Recognition of a RelE/ParE family toxin by an antibody Fv

The target was a bacterial toxin of the RelE/ParE family, from a type II toxin-antitoxin system: MYEVIFTRRARKAMSRYPRREYERVLQAIEGLAEDPRPAGARKMRGTGHLEERRIRVGRDYRVIYRIDDEAQDVLILEAGHRQGIY

The starting antibody had these variable domains: VH: EVQLVESGPALVKPTQTLTLTCSFSGFSTSTNAVFLSWIRQPPGKALEWLALIQLPESSNYITYSSSLKTRLTISKDTSKSQVVLTMTNMDPVDTATYYCARAREHRLIETVAFDLWGRGTLVTVSS VL: QPVLTQPPSASGTPGQRVTISCSGSSSIIGGNIVSWYQQVPGTAPKLLIYGSDYERSGVPDRFSGSKSATSASLAISGLQSEDEADYYCAAPESPSTLTFVFGGGTKLTVL

The site centered on the target's strand from E3 to T7 and the helix after it, which bore R8 and R11. It continued across the strand residues R66, D68, D73 and L75 to a loop containing E70 and A71. The antibody's light chain (LC) ran its CDR-L2 alongside the first strand, pairing backbone with backbone. The heavy chain (HC) laid CDR-H3 over the rest of the sheet, while CDR-H1 reached the loop.

Antibody residues are marked HC or LC and numbered sequentially along each chain; unmarked residues belong to the target. Each mutant was compared with the parent, the best design up to that point. All structures and effects on binding were computed, and none was measured.

1. The first mutant changed S to M at position 57 of the LC. The serine had packed against V4 and shared a backbone hydrogen bond with it. The change was predicted to be helpful, and this mutant became the parent. Methionine kept both contacts and also reached F6 and E30, although LC D53 lost its backbone bond to R8. The long, flexible side chain probably covered nonpolar surface beyond the reach of serine.

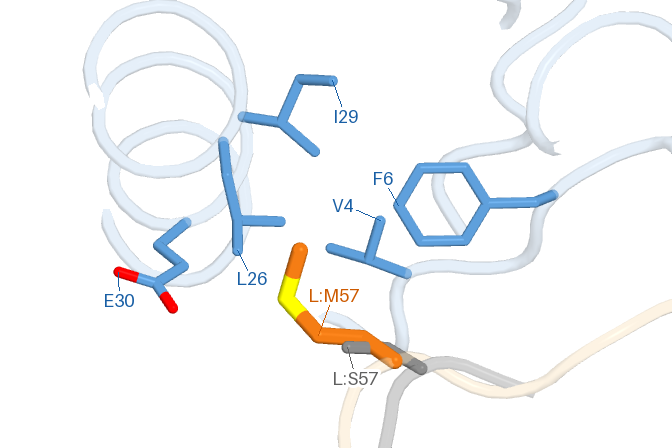
S to M at LC position 57 beside V4, F6 and E30, with the old side chain in gray, the new one in orange and target residues in blue. Dashes in these pictures mark polar contacts in a single prediction; the text follows the consensus of the predictions, so the two can differ.

2. In CDR-H1, T was changed to S at HC position 31, where threonine hydrogen-bonded to the backbone of E70. The change was predicted to be harmless, but offered no gain and was set aside. Serine made the same bond, which suggested that the threonine methyl group mattered little.

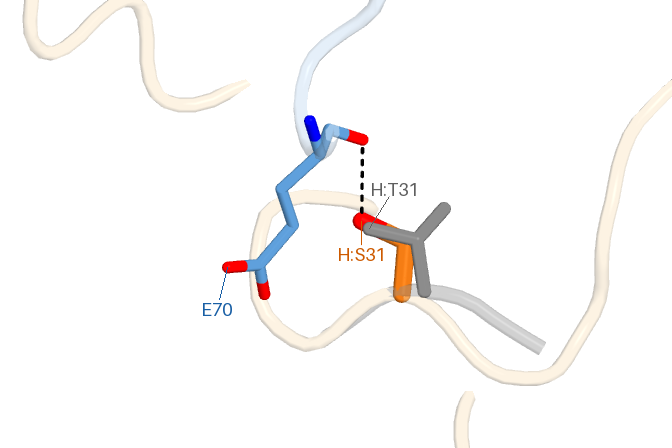
T to S at HC position 31, next to E70.

3. The next change was L to P at HC position 108, a CDR-H3 residue that rested against R66, D68 and L75. This was computed to be strongly unfavorable. No reliable complex emerged, so new contacts could not be assigned. Proline was probably too short to replace the leucine's packing, and its ring may also have distorted the loop.

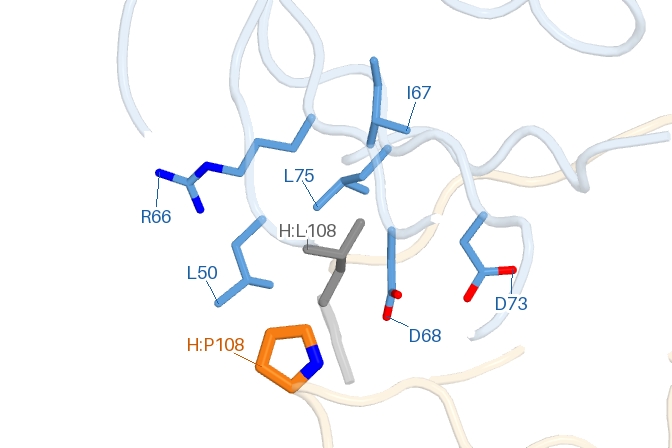
L to P at HC position 108, overlaid on the parent's pose near R66, D68 and L75.

4. LC Y54, in CDR-L2, lay across I5, T7 and L75. Changing Y to D at this position was expected to hurt badly. The mutant's placement on the target was too uncertain to interpret. A small, charged aspartate would plausibly cover little of this largely nonpolar patch and be costly to remove from water.

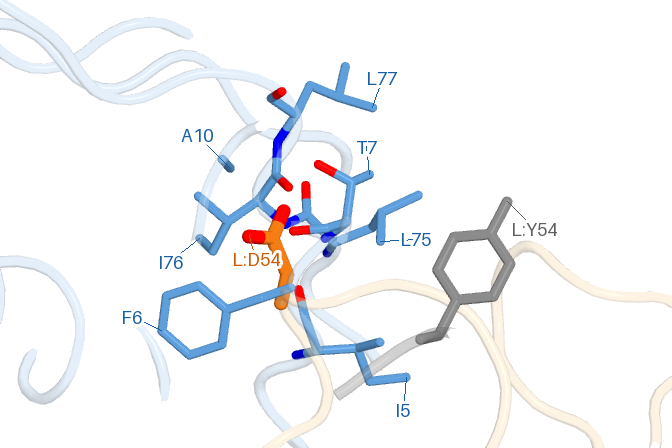
Y to D at LC position 54, overlaid on the parent's pose near I5, T7 and L75.

5. The same tyrosine, with its contacts to I5, T7 and L75, was next replaced by a change of Y to H at LC position 54. The computed effect was neutral, and the parent was retained. Histidine still packed on I5 and T7 but no longer on L75, and HC D115 sat near the like charge of E3. A flat ring thus seemed to supply most of what the position needed.

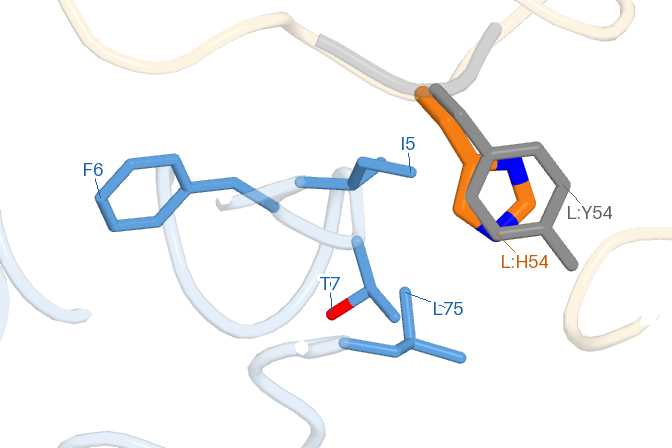
Y to H at LC position 54, with I5, T7 and L75.

6. A change of T to L at HC position 31 removed the hydroxyl group that had bonded to the backbone of E70. It was expected neither to help nor to hurt, and was not kept. Leucine packed against Q72 instead, HC R104 gained a hydrogen bond to that residue's backbone, and HC D115 again lay close to E3. The position appeared tolerant, with one modest contact able to replace another.

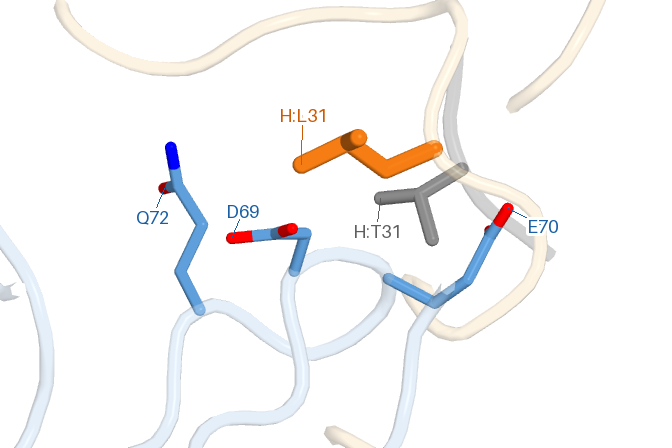
T to L at HC position 31, near E70 and Q72.

7. This mutant combined T to S at HC position 31 with R to P at HC position 107. The threonine had bonded to the E70 backbone, and the arginine had formed salt bridges with D68 and E70. Together the changes were predicted to be harmful. Serine preserved its bond, whereas proline merely packed against A71. Since the serine alone had been neutral in mutant 2, the proline was the likely cause, through lost charge pairing or an altered loop shape.

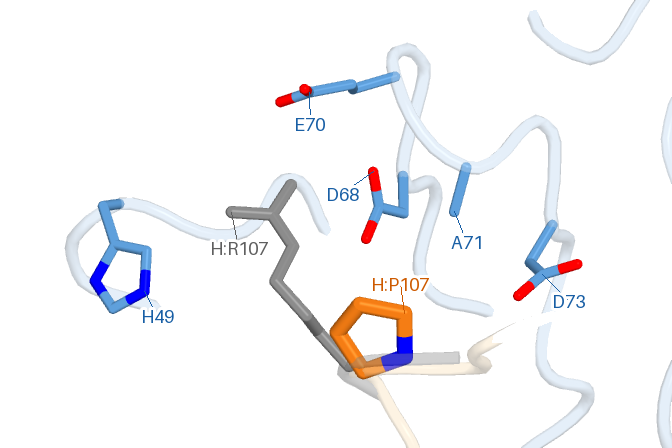
R to P at HC position 107, near D68, E70 and A71.

8. Another mutant changed L to K at HC position 108, where leucine contacted R66, D68 and L75. The prediction was that this would be very harmful, and it yielded no trustworthy pose. Although D68 offered an opposite charge, lysine would also have brought its own charge near R66 and the nonpolar L75. The leucine's role was more likely hydrophobic packing than anything a charge could supply.

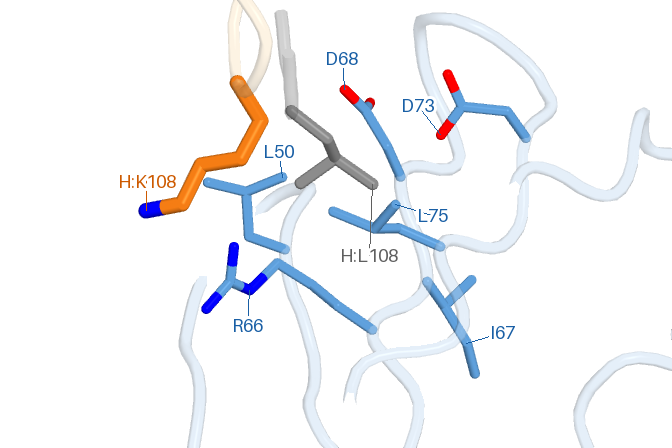
K in place of L at HC position 108, with R66, D68 and L75.

9. In the LC framework, Y was changed to F at position 50. The tyrosine had packed on E3 and I5 and hydrogen-bonded to E3. Removing its hydroxyl was predicted to be harmless, though not an improvement, so tyrosine stayed. Phenylalanine kept the packing, while HC R104 gained a salt bridge to E3, HC D115 approached that same acid, and HC T31 packed on E70. The hydrogen bond seemed dispensable, perhaps because E3 had other partners.

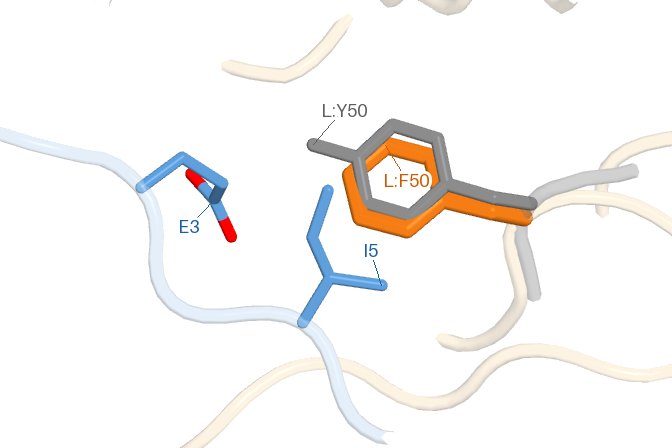
Y to F at LC position 50, beside E3 and I5.

10. A change of L to F at HC position 108 put an aromatic ring where leucine had met R66, D68 and L75. It was computed to be unfavorable, though less severely than proline or lysine. The ring kept those contacts and added L50 and I67. HC R104 and HC T31 also gained contacts, but HC R107 lost its salt bridge to E70. The additional contacts did not account for the outcome; possibly the rigid ring fitted less well than leucine.

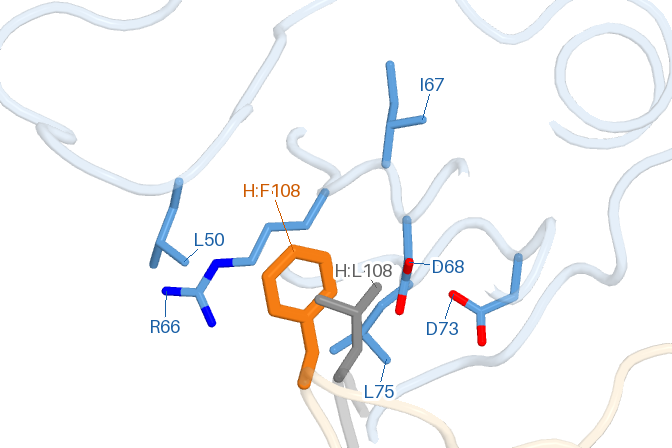
L to F at HC position 108, among L50, R66, I67, D68 and L75.

11. At LC position 55, E was changed to Y. The glutamate had shared a backbone hydrogen bond with F6, packed against R11 and formed a salt bridge with it. This change was expected to help, and the mutant became the new parent. Tyrosine retained the backbone bond and packed against both R8 and R11. LC D53 gained a salt bridge to R8, and HC T31 and HC R107 packed on E70. Aromatic rings often sit well against arginine, and here that packing may have outweighed an exposed ion pair.

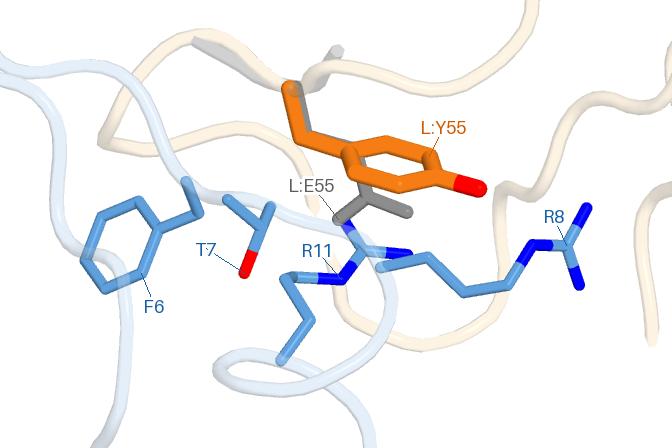
E to Y at LC position 55, with F6, R8 and R11.

12. Two adjacent LC residues were changed, R to Q at position 56 and M to F at position 57. The arginine had packed and formed a salt bridge with E3. The methionine had touched V4, F6 and E30, with a backbone bond to V4. The pair was expected to hurt. Glutamine made only a hydrogen bond to E3, while phenylalanine kept the methionine's contacts and extended to L26 and I29. Lost charge pairing or crowding by the ring could have been responsible, but neither change was tested alone.

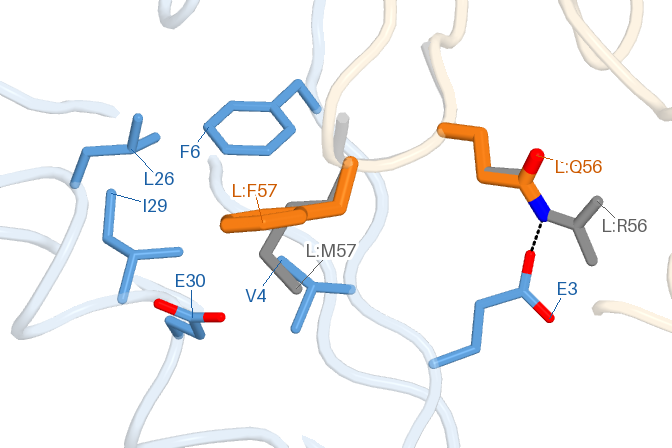
R to Q at LC position 56 and M to F at LC position 57, near E3, V4, F6 and E30.

13. This mutant joined Y to E at LC position 54 with Y to W at LC position 55. The first tyrosine had covered I5, T7 and L75; the second had packed on R8 and R11 and bonded to the F6 backbone. The combination was computed to be highly unfavorable. Glutamate touched only I5. Tryptophan kept the backbone bond and packed on F6 and R11, but not R8. The aspartate in mutant 4 made the acid at LC position 54 the likelier cause, although the tryptophan could also have contributed.

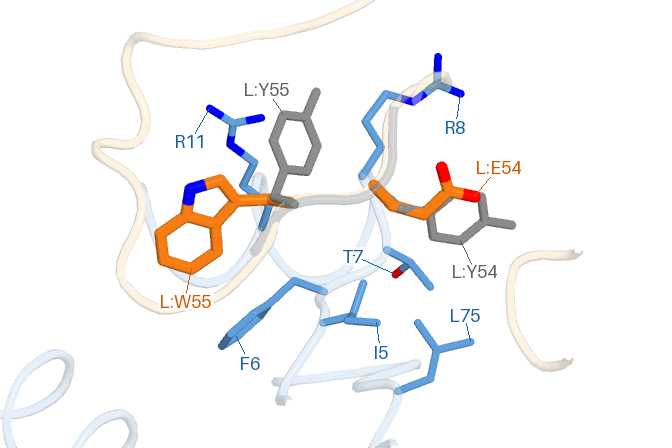
Y to E at LC position 54 and Y to W at LC position 55, near I5, T7, R8, R11 and L75.

14. In CDR-H1, L was changed to V at HC position 36, which had no persistent contact with the target. Predicted binding was essentially unchanged, and the parent stood. Valine likewise stayed clear of the target. Elsewhere, LC P60 gained a backbone bond to R11 and LC D53 lost its salt bridge to R8, with no evident net effect.

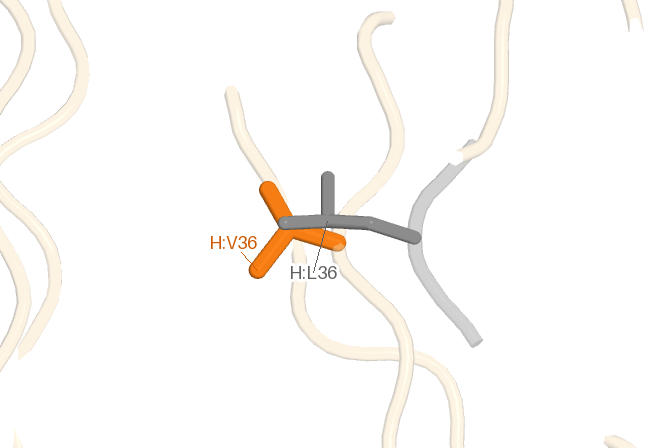
L to V at HC position 36, with no target residue close enough to show.

15. A change of E to K at HC position 105 was paired with S to P at LC position 52. The glutamate had only grazed A71, and the serine had no lasting target contact in the parent. The pair was predicted to be very helpful and was carried forward. Lysine still only brushed A71, while the proline's backbone accepted a hydrogen bond from R8. HC R107 gained packing on D68, and HC L108 on I67. These small shifts did not fully explain so large a gain. The charge reversal may have suited the acidic stretch from D68 to D73, and proline may have stiffened CDR-L2, but their contributions were not separated.

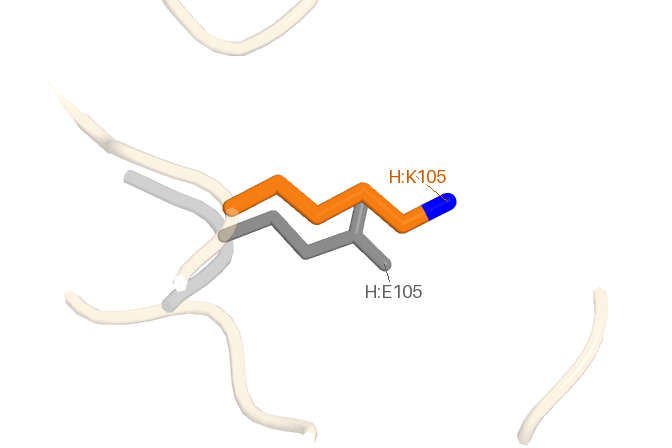
E to K at HC position 105, with no target residue near enough to be drawn.

Mutant 15 was the best design overall, with a confidently modelled interface and much better predicted binding than the starting antibody. It carried E to K at HC position 105 and, in the LC, S to P at position 52, E to Y at position 55 and S to M at position 57.

Its sequences were: VH: EVQLVESGPALVKPTQTLTLTCSFSGFSTSTNAVFLSWIRQPPGKALEWLALIQLPESSNYITYSSSLKTRLTISKDTSKSQVVLTMTNMDPVDTATYYCARARKHRLIETVAFDLWGRGTLVTVSS VL: QPVLTQPPSASGTPGQRVTISCSGSSSIIGGNIVSWYQQVPGTAPKLLIYGPDYYRMGVPDRFSGSKSATSASLAISGLQSEDEADYYCAAPESPSTLTFVFGGGTKLTVL

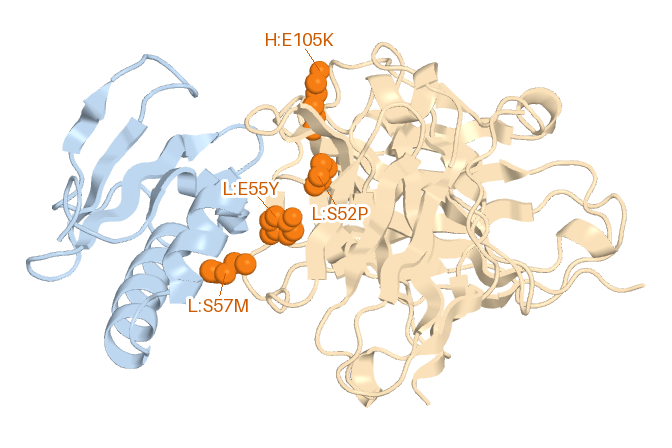
The final complex, with the target in pale blue, the antibody in pale orange and the side chains that differ from the start as orange spheres.

The predictions favored a binder that paired its backbone with the target at V4, F6 and R8 and covered the neighboring nonpolar surface. That called for a ring at LC position 54 over I5 and T7, tyrosine at LC position 55 against R8 and R11, and methionine at LC position 57 against V4 and F6. At HC position 108, beside L75, leucine was preferred to every alternative tried. The target's acids E3, D68 and D73 were met by HC R104, HC R107 and LC R56, and both mutants that removed one of these arginines fared worse, though each carried a second change. Lysine at HC position 105 and proline at LC position 52 were favored as a pair, while HC positions 31 and 36 and the hydroxyl of LC Y50 allowed some latitude.

The predictions argued against an acid at LC position 54, against proline at HC positions 107 and 108, and against a charge or an aromatic ring in place of HC L108. Larger side chains that touched more of the target did not necessarily improve predicted binding.